Designing a minibinder against an archaeal Rieske domain-containing protein

The starting design is an 84-residue minibinder that lays three helices against its target, a Rieske domain-containing protein from Archaea.

Target sequence (possibly a single domain): MRWIKTVNITDIKNEEIFSLDLEGREMMLIKKNTEVFALDRICTHERADLSMGFLNEDSVTCPLHLSQFEFETGKALNPPAEGSLKSYKVKIEENVIYVLVD

Starting design: NDDVLERHTTKPGQIREYRRKIRLNKEIREHNRRQIRELREALKGAGGARAKAIRAYIRAIQNFLKKVKKRMKRERAELRALLQ

Backbone model:
């Protein structure tokens, strides 16, 4: 497992879903107040891009089927999605966001 | 990830990003409009609890489409500002 440098926290607006490709991983970063969450961005039901969804208090809504995924854990909260998104550990050092992979 | 930073830090990168988002929002809108049409067709043969569930899902999609419309309006305004 290793930490990969991504972007500065100031590059992401509050309540923004920021899409990125990190070493071939289709991911998203979600900034909510001072916290950042990292998840796979491709919906487990139909390969929808969740970065085009909408944030709720603790989840992101898939734009194609309205399934919600809890952004802290990646858990699918309602059908039709059943599989969880991979959630990645995040650390922020000197305003730089790092994501732990493999 | 220099490409990700370019999308946020340069004017050409920002323009490409807004154009991409607008295109994806149009695809999302078309997909959801098709879903409503399919659900309305299914409603013709439905009664009771199934019909109520279908109507509720149509309303959820319609509410979601209102959010998409608002987001596209904002994104188009931002794009116009960048193109000046």
């Amino acid at each position: 497992m290793r930490w990969i440098k991504t972007v500065n926290i100031t590059d992401i607006k509050n309540e923004e879903i920021f899409s990125l490709d990190l070493e071939g991983r289709e991911m998203m970063l979600i900034k909510k107040n001072t916290e950042v969450f990292a998840l796979d961005r491709i919906c487990t039901h139909e390969r929808a891009d969740l970065s085009m969804g909408f944030l709720n208090e603790d989840s992101v809504t898939c734009p194609l089927h309205l399934s919600q995924f809890e952004f802290e854990t990646g858990k699918a909260l309602n059908p039709p999605a059943e599989g969880s998104l991979k959630s990645y550990k995040v650390k922020i050092e000197e305003n730089v966001i790092y994501v732990l992979v493999d | 990830n220099d490409d990700v930073l370019e999308r946020h830090t340069t004017k050409p990168g920002q323009i490409r990003e807004y154009r991409r988002k607008i295109r994806l929002n149009k695809e999302i809108r078309e997909h959801n409009r098709r879903q409503i049409r399919e659900l309305r067709e299914a409603l013709k043969g439905a009664g009771g609890a199934r019909a109520k569930a279908i109507r509720a899902y149509i309303r959820a999609i319609q509410n979601f489409l209102k959010k998409v419309k608002k987001r596209m309006k904002r994104e188009r305004a931002e794009l116009r500002a960048l193109l000046q």

All structures and outcomes here are computed, and none has been tested experimentally. Target residues are marked as such, and all others belong to the binder.

Helix 1 lies along the target strand running from Phe18 to Asp21. Helix 2 crosses target Met52 and the target loop bearing Pro63 and Leu64, while helix 3 covers target Phe54 and Leu66. Most of the hydrogen bonds go to the target's backbone. Each candidate is made from, and compared with, the best design so far, called the incumbent.

1. The first candidate carries p.His31Ile and p.Lys67Val. His31 touches target Leu64 and hydrogen-bonds to its backbone, while Lys67 rests on target Phe54. The candidate ranks worse. Ile31 keeps the packing but cannot form the bond, and Val67 has no steady contact. Either loss could be responsible.

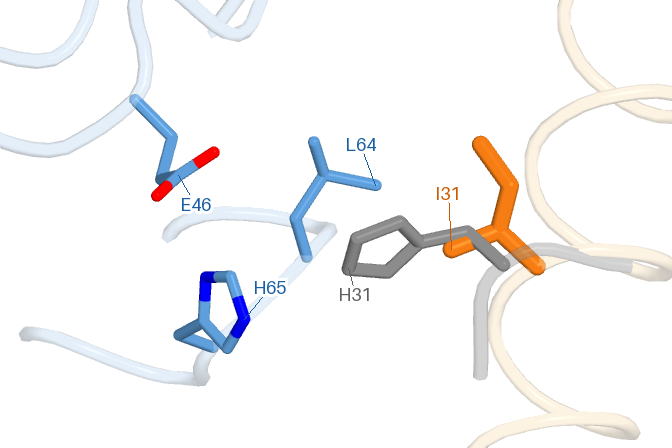
The p.His31Ile site, with the old side chain gray, the new one orange, and target Glu46, Leu64 and His65 blue. The close-ups each come from a single predicted structure, whose polar contacts are dashed; only those that persist from model to model count as bonds in the text.

2. Next come p.Asn1His and p.Lys21Trp. Asn1 hydrogen-bonds to the backbone of target Asp21, and Lys21 lies against target Met52. This pair is predicted to bind far worse. The binder cannot be placed reliably, so contacts offer no explanation, though tryptophan may be too bulky here.

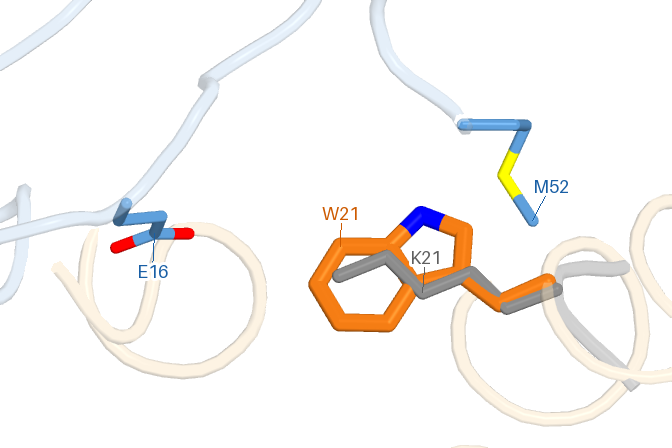
The p.Lys21Trp substitution, overlaid on the incumbent's pose near target Glu16 and Met52.

3. Here p.His31Trp replaces the histidine bonded to target Leu64, and p.Arg71Thr replaces an arginine that hydrogen-bonds to the backbone of target Met52 and Gly53. The combination is computed to be strongly unfavorable. No dependable pose emerges, perhaps because two polar anchors change at once.

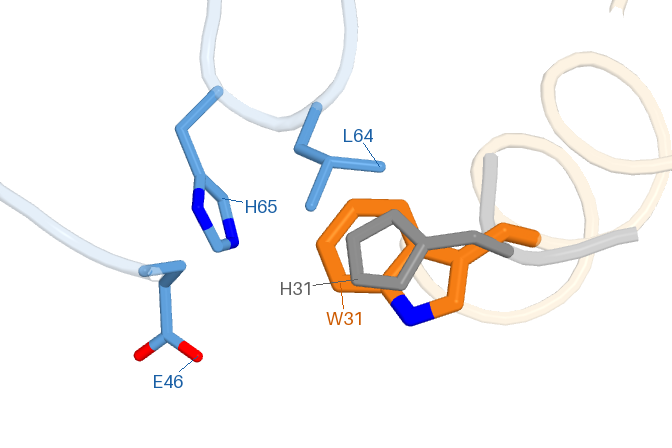
The p.His31Trp substitution beside target Glu46, Leu64 and His65.

4. The substitutions p.Arg20Phe and p.Asn25Tyr both fall in helix 2, where Arg20 grazes target Ser19 and Asp49, and Asn25 grazes target Met52. The candidate ranks far worse. Its placement is uncertain, and there may be too little room for the added rings.

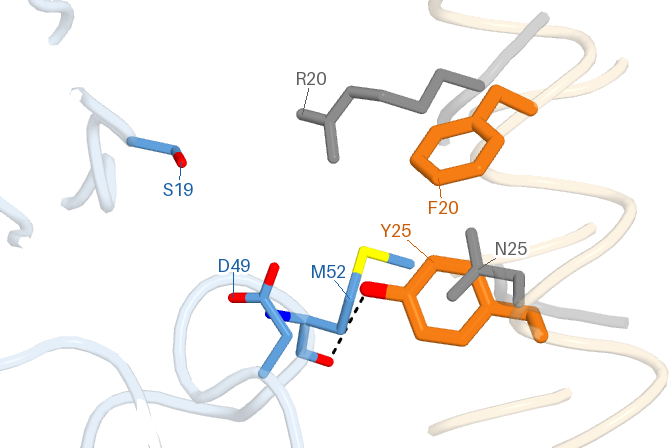
The p.Arg20Phe and p.Asn25Tyr sites with target Ser19, Asp49 and Met52.

5. In helix 1, p.Val4Glu accompanies p.Arg7Gln. Val4 sits against target Phe18 and Leu20, and Arg7 hydrogen-bonds to the backbone of target Ser19. Predicted binding is far worse, with no clear pose. Putting a charge on a hydrophobic patch is a plausible cause, as is glutamine's shorter reach.

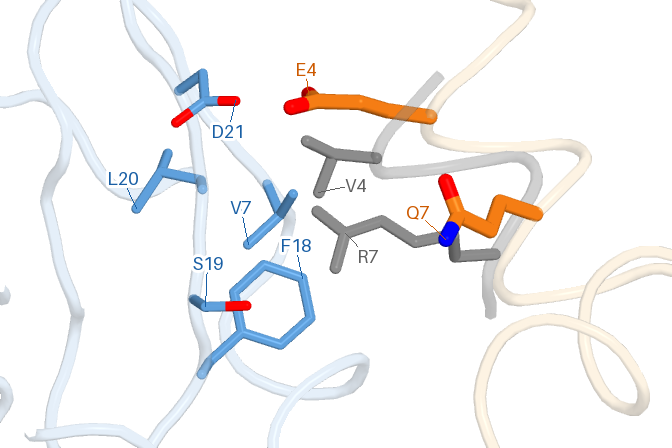
The p.Val4Glu and p.Arg7Gln substitutions, overlaid on the incumbent's pose near target Phe18, Ser19 and Leu20.

6. This candidate combines p.His8Glu and p.Val68Ser. His8 touches target Phe18 and hydrogen-bonds to the backbone of target Asp11, while Val68 meets target Phe54. The changes are predicted to be very harmful, and the binding mode is unresolved. Glutamate may repel the target's aspartate, and serine offers little nonpolar surface to an aromatic ring.

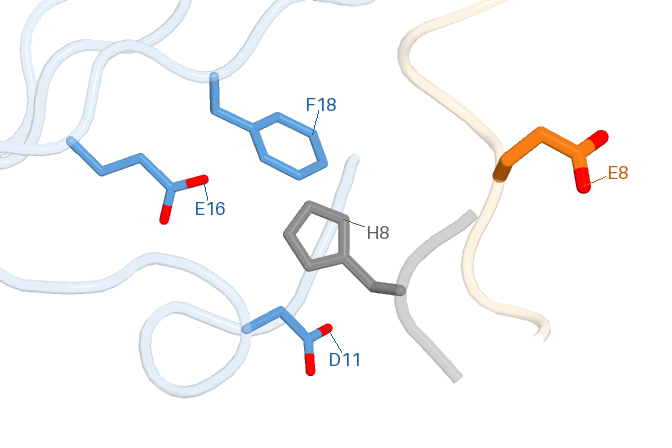
The p.His8Glu substitution, overlaid on the incumbent's pose near target Asp11, Glu16 and Phe18.

7. The next pair is p.Ile28Ser and p.Arg71Trp. Ile28 spans target Met52 and Pro63, and Arg71 engages the target from Met52 to Phe54. The candidate ranks far worse and has no trustworthy pose. Serine probably leaves a hydrophobic gap, and tryptophan is unlikely to reproduce arginine's hydrogen bonds.

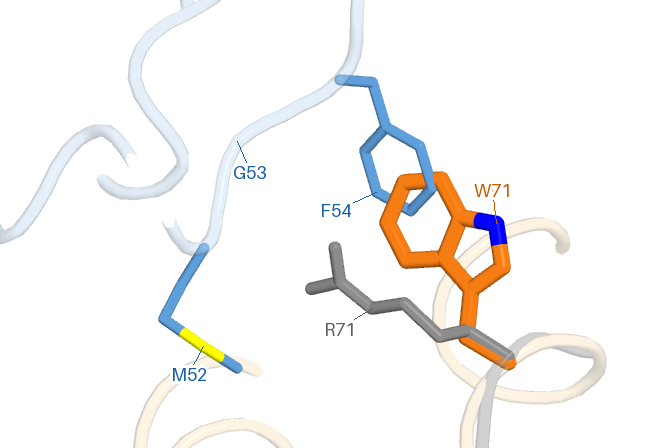
The p.Arg71Trp substitution, overlaid on the incumbent's pose near target Met52, Gly53 and Phe54.

8. Now p.His8Leu is paired with p.Arg59Lys. His8 contacts target Asp11 and Phe18, whereas Arg59 has no steady partner on the target. This candidate ranks better and becomes the incumbent. Leu8 gives up the backbone hydrogen bond but nestles against target Val7, Asp11 and Phe18, and Lys59 stays off the interface. A better hydrophobic fit at position 8 is the likely reason, although neither substitution is tested alone.

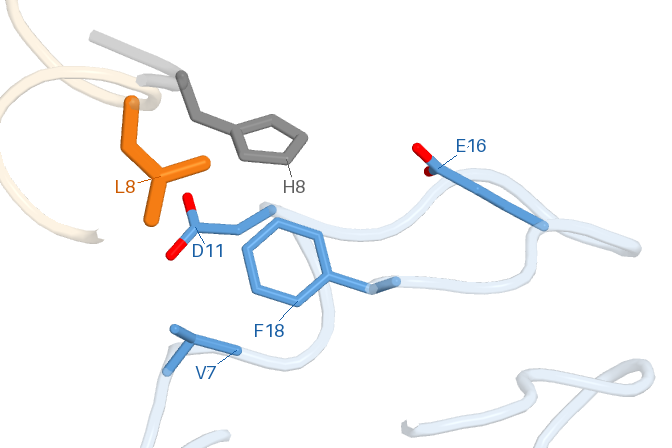
The p.His8Leu substitution among target Val7, Asp11, Glu16 and Phe18.

9. With p.Leu8Trp and p.Arg71Tyr, aromatics replace the leucine on target Val7, Asp11 and Phe18 and the arginine bonded to target Met52 and Gly53. The result is computed to be highly unfavorable, and no pose is reliable. Tryptophan may overfill its site, while tyrosine lacks arginine's multiple hydrogen-bond donors.

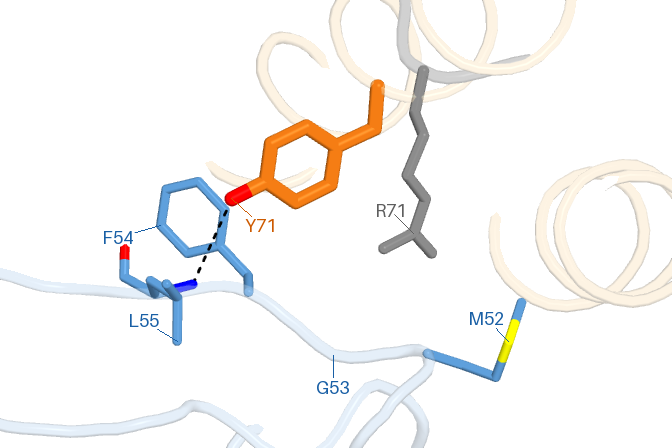
The p.Arg71Tyr substitution beside target Met52, Gly53 and Phe54.

10. This candidate carries p.Leu24Met and p.Phe64Trp. Leu24 touches target Met52, and Phe64 fits against target Phe54, Pro63 and Leu66. The pair is predicted to be about neutral, so the incumbent stays. Met24 additionally reaches target Asp49. Trp64 keeps the old contacts, adds target Gly53 and hydrogen-bonds to the backbone of target Pro63. Elsewhere, Asn32 gains a bond to target Leu64 as His31 loses one, and Arg71 leaves target Phe54, so gains and losses may cancel.

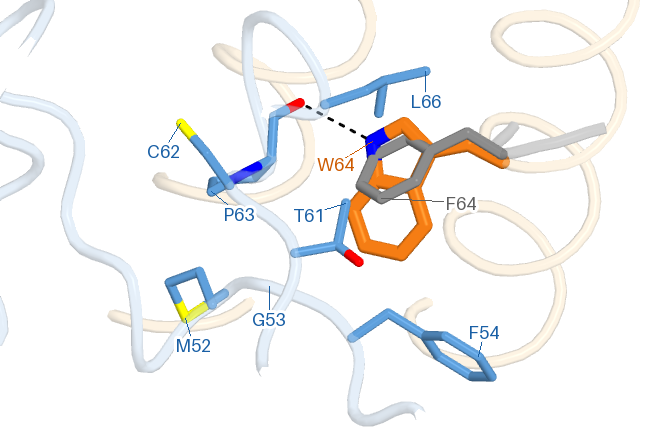
The p.Phe64Trp substitution among target Gly53, Phe54, Pro63 and Leu66.

11. Here p.Tyr18Glu changes a residue with no steady target contact, and p.His31Ala changes the histidine bonded to target Leu64. The candidate ranks far worse. Ala31 still touches that leucine, without the hydrogen bond, and the binder shifts, loosening helix 1 from target Asp11, Phe18 and Ser19. His31 may help hold the pose, or Tyr18 may support the binder's own fold.

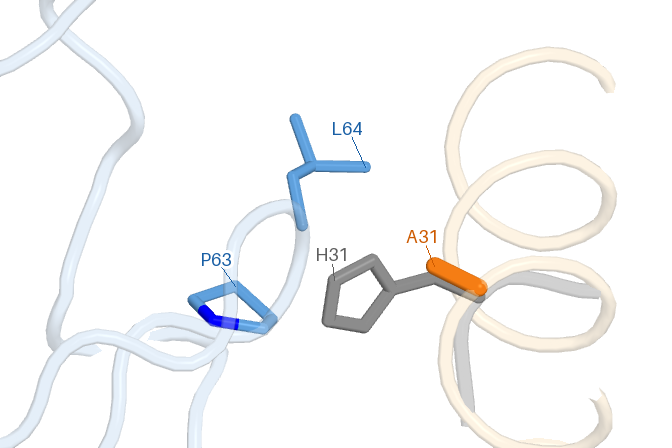
The p.His31Ala site near target Pro63 and Leu64, with the old binder overlaid on the new pose.

12. Next are p.Arg20Ala and p.Phe64Ser. In the incumbent, Arg20 hydrogen-bonds to target Ser19, and Phe64 covers target Phe54, Pro63 and Leu66. The candidate is predicted to bind far worse, and its position cannot be established. Removing the ring probably empties a central hydrophobic site, though losing the arginine may also matter.

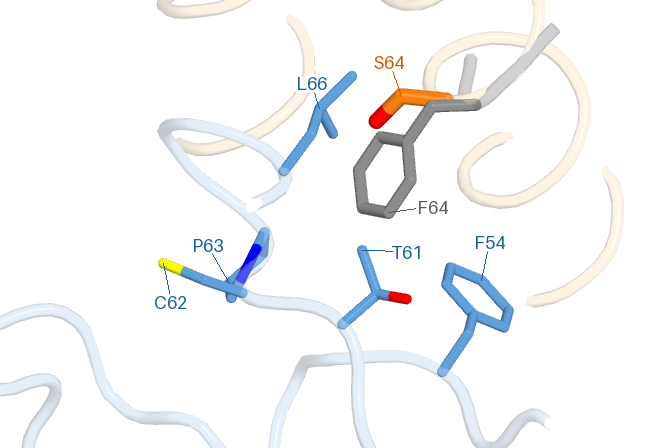
The p.Phe64Ser substitution, overlaid on the incumbent's pose near target Phe54, Pro63 and Leu66.

13. The substitutions p.Asn32His and p.Lys52Ala come together. Asn32 hydrogen-bonds to the backbone of target Pro63, and binder Lys52 makes no lasting target contact. The pair is computed to be favorable and is carried forward. His32 keeps the bond and also leans on target Leu64, while Ala52 remains off the interface. Gln35 loses its bond to target Leu64, but the ring's added packing may outweigh that.

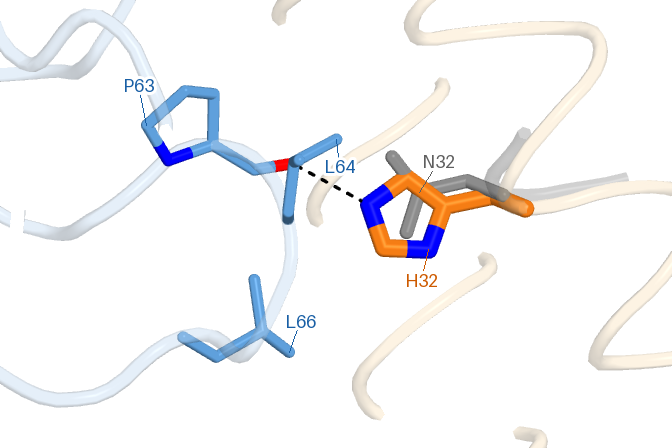
The p.Asn32His substitution beside target Pro63, Leu64 and Leu66.

14. Now p.Leu24Ala shrinks a side chain on target Met52, and p.Val68Leu enlarges one on target Phe54. The candidate ranks better and takes over as incumbent. Ala24 still meets target Met52, while Leu68 only brushes target Phe54. Lys21 gains packing on target Met52 as Arg71 loses it, His32 reaches target Leu66, and Tyr57 regains a backbone bond to target His65. The helices may settle more comfortably, since the substituted residues' own contacts do not explain the gain.

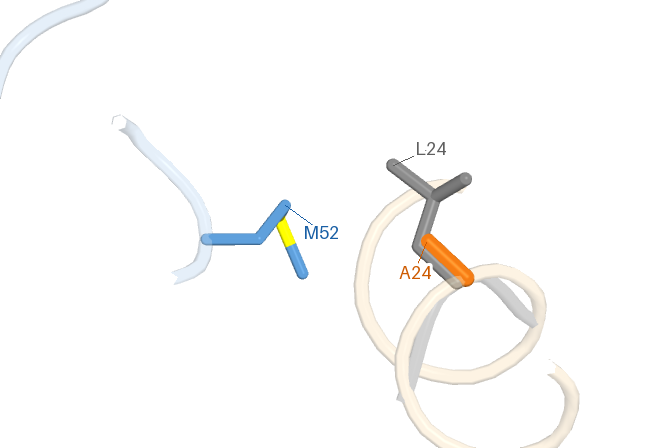
The p.Leu24Ala substitution next to target Met52.

15. This candidate has p.Arg20Leu and p.His31Tyr. Arg20 now skims target Ser19, Asp49 and Met52, and His31 retains its backbone bond to target Leu64. The changes are predicted to be very harmful. Leu20 finds no steady partner, and Tyr31 touches target Leu64 but hydrogen-bonds to target His65 instead. Lys21 and His32 lose their newly gained contacts. Histidine's geometry may suit the target backbone in a way that its replacements do not.

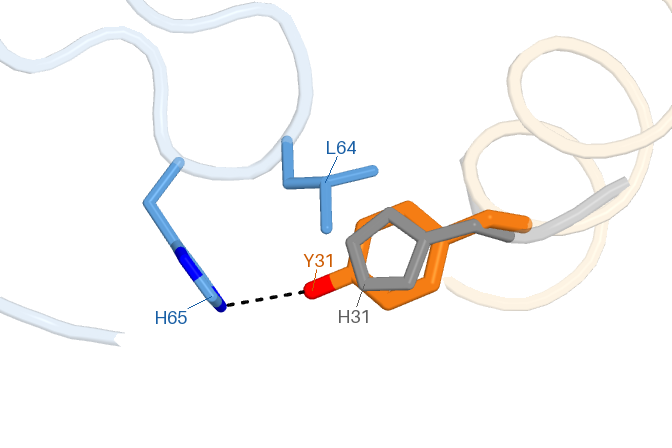
The p.His31Tyr substitution with target Leu64 and His65.

16. The pair p.Asn1Lys and p.Asn25Leu alters residues in faint contact with target Asp21 and Met52, respectively. The candidate ranks worse. Leu25 settles on target Met52, but Lys1 makes no steady contact. Binder Asp2 now bonds to the backbone of target Asp21, bringing like charges close, and His32 and Tyr57 lose contact with target Leu66. These costs plausibly exceed the gains.

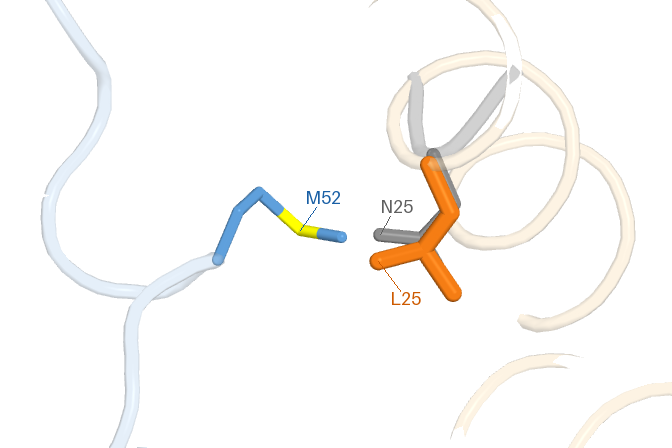
The p.Asn25Leu substitution next to target Met52.

17. Here p.Glu17Gly joins p.Lys67Arg. Glu17 just reaches target Ser19, and Lys67 rests on target Phe54. Predicted binding is worse. Gly17 has no steady contact, while Arg67 keeps the packing and adds hydrogen bonds to target Asn56 and the backbone of target Leu55. Lys21 slips off target Met52, and His32 off target Leu66. Glycine may destabilize helix 2, masking any benefit from arginine.

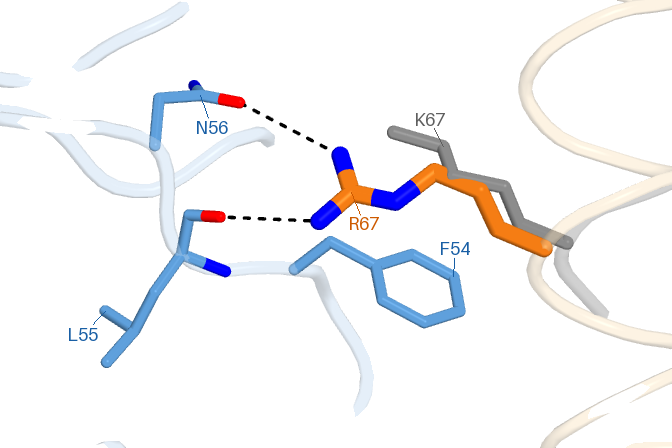
The p.Lys67Arg substitution beside target Phe54, Leu55 and Asn56.

The best design overall is candidate 14, which carries p.His8Leu, p.Leu24Ala, p.Asn32His, p.Lys52Ala, p.Arg59Lys and p.Val68Leu. It ranks far better than the starting design, and its interface is predicted with confidence.

Final design: NDDVLERLTTKPGQIREYRRKIRANKEIREHHRRQIRELREALKGAGGARAAAIRAYIKAIQNFLKKLKKRMKRERAELRALLQ

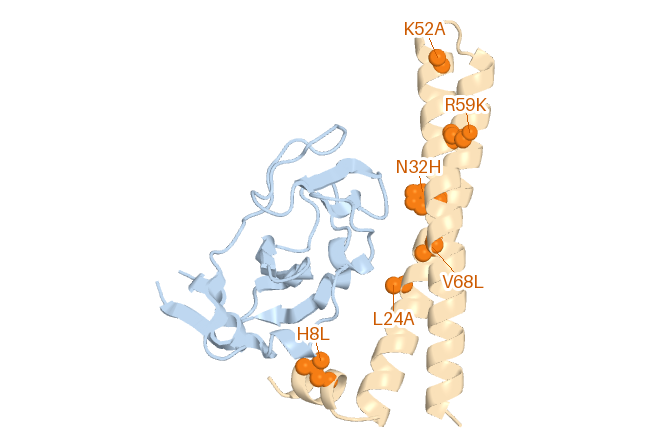
The final complex, with the target pale blue, the binder pale orange, and side chains that differ from the start as orange spheres.

Because the substitutions come in pairs, the preferences of single positions are inferences. The predictions favor hydrophobic cover from each helix: Val4 and a medium-sized Leu8 on target Phe18, Ile28 across target Met52 and Pro63, and an aromatic at position 64 against target Phe54, Pro63 and Leu66. Alanine is enough at position 24, and the long side chains of Lys21 and Lys67 lie against target Met52 and Phe54, respectively.

Around this packing, the predictions favor side chains that hydrogen-bond to the target's backbone: Arg7 to target Ser19, His31 to target Leu64, His32 to target Pro63, Tyr57 to target His65, and Arg71 to target Met52 and Gly53. Every candidate that replaces His31 or Arg71 ranks worse. The predictions also argue against acidic residues facing target Phe18, serine at the hydrophobic sites, glycine within helix 2, and bulky aromatics at positions 8, 20, 21 and 25. Extra contacts alone do not ensure better predicted binding, especially when existing ones are lost along the way.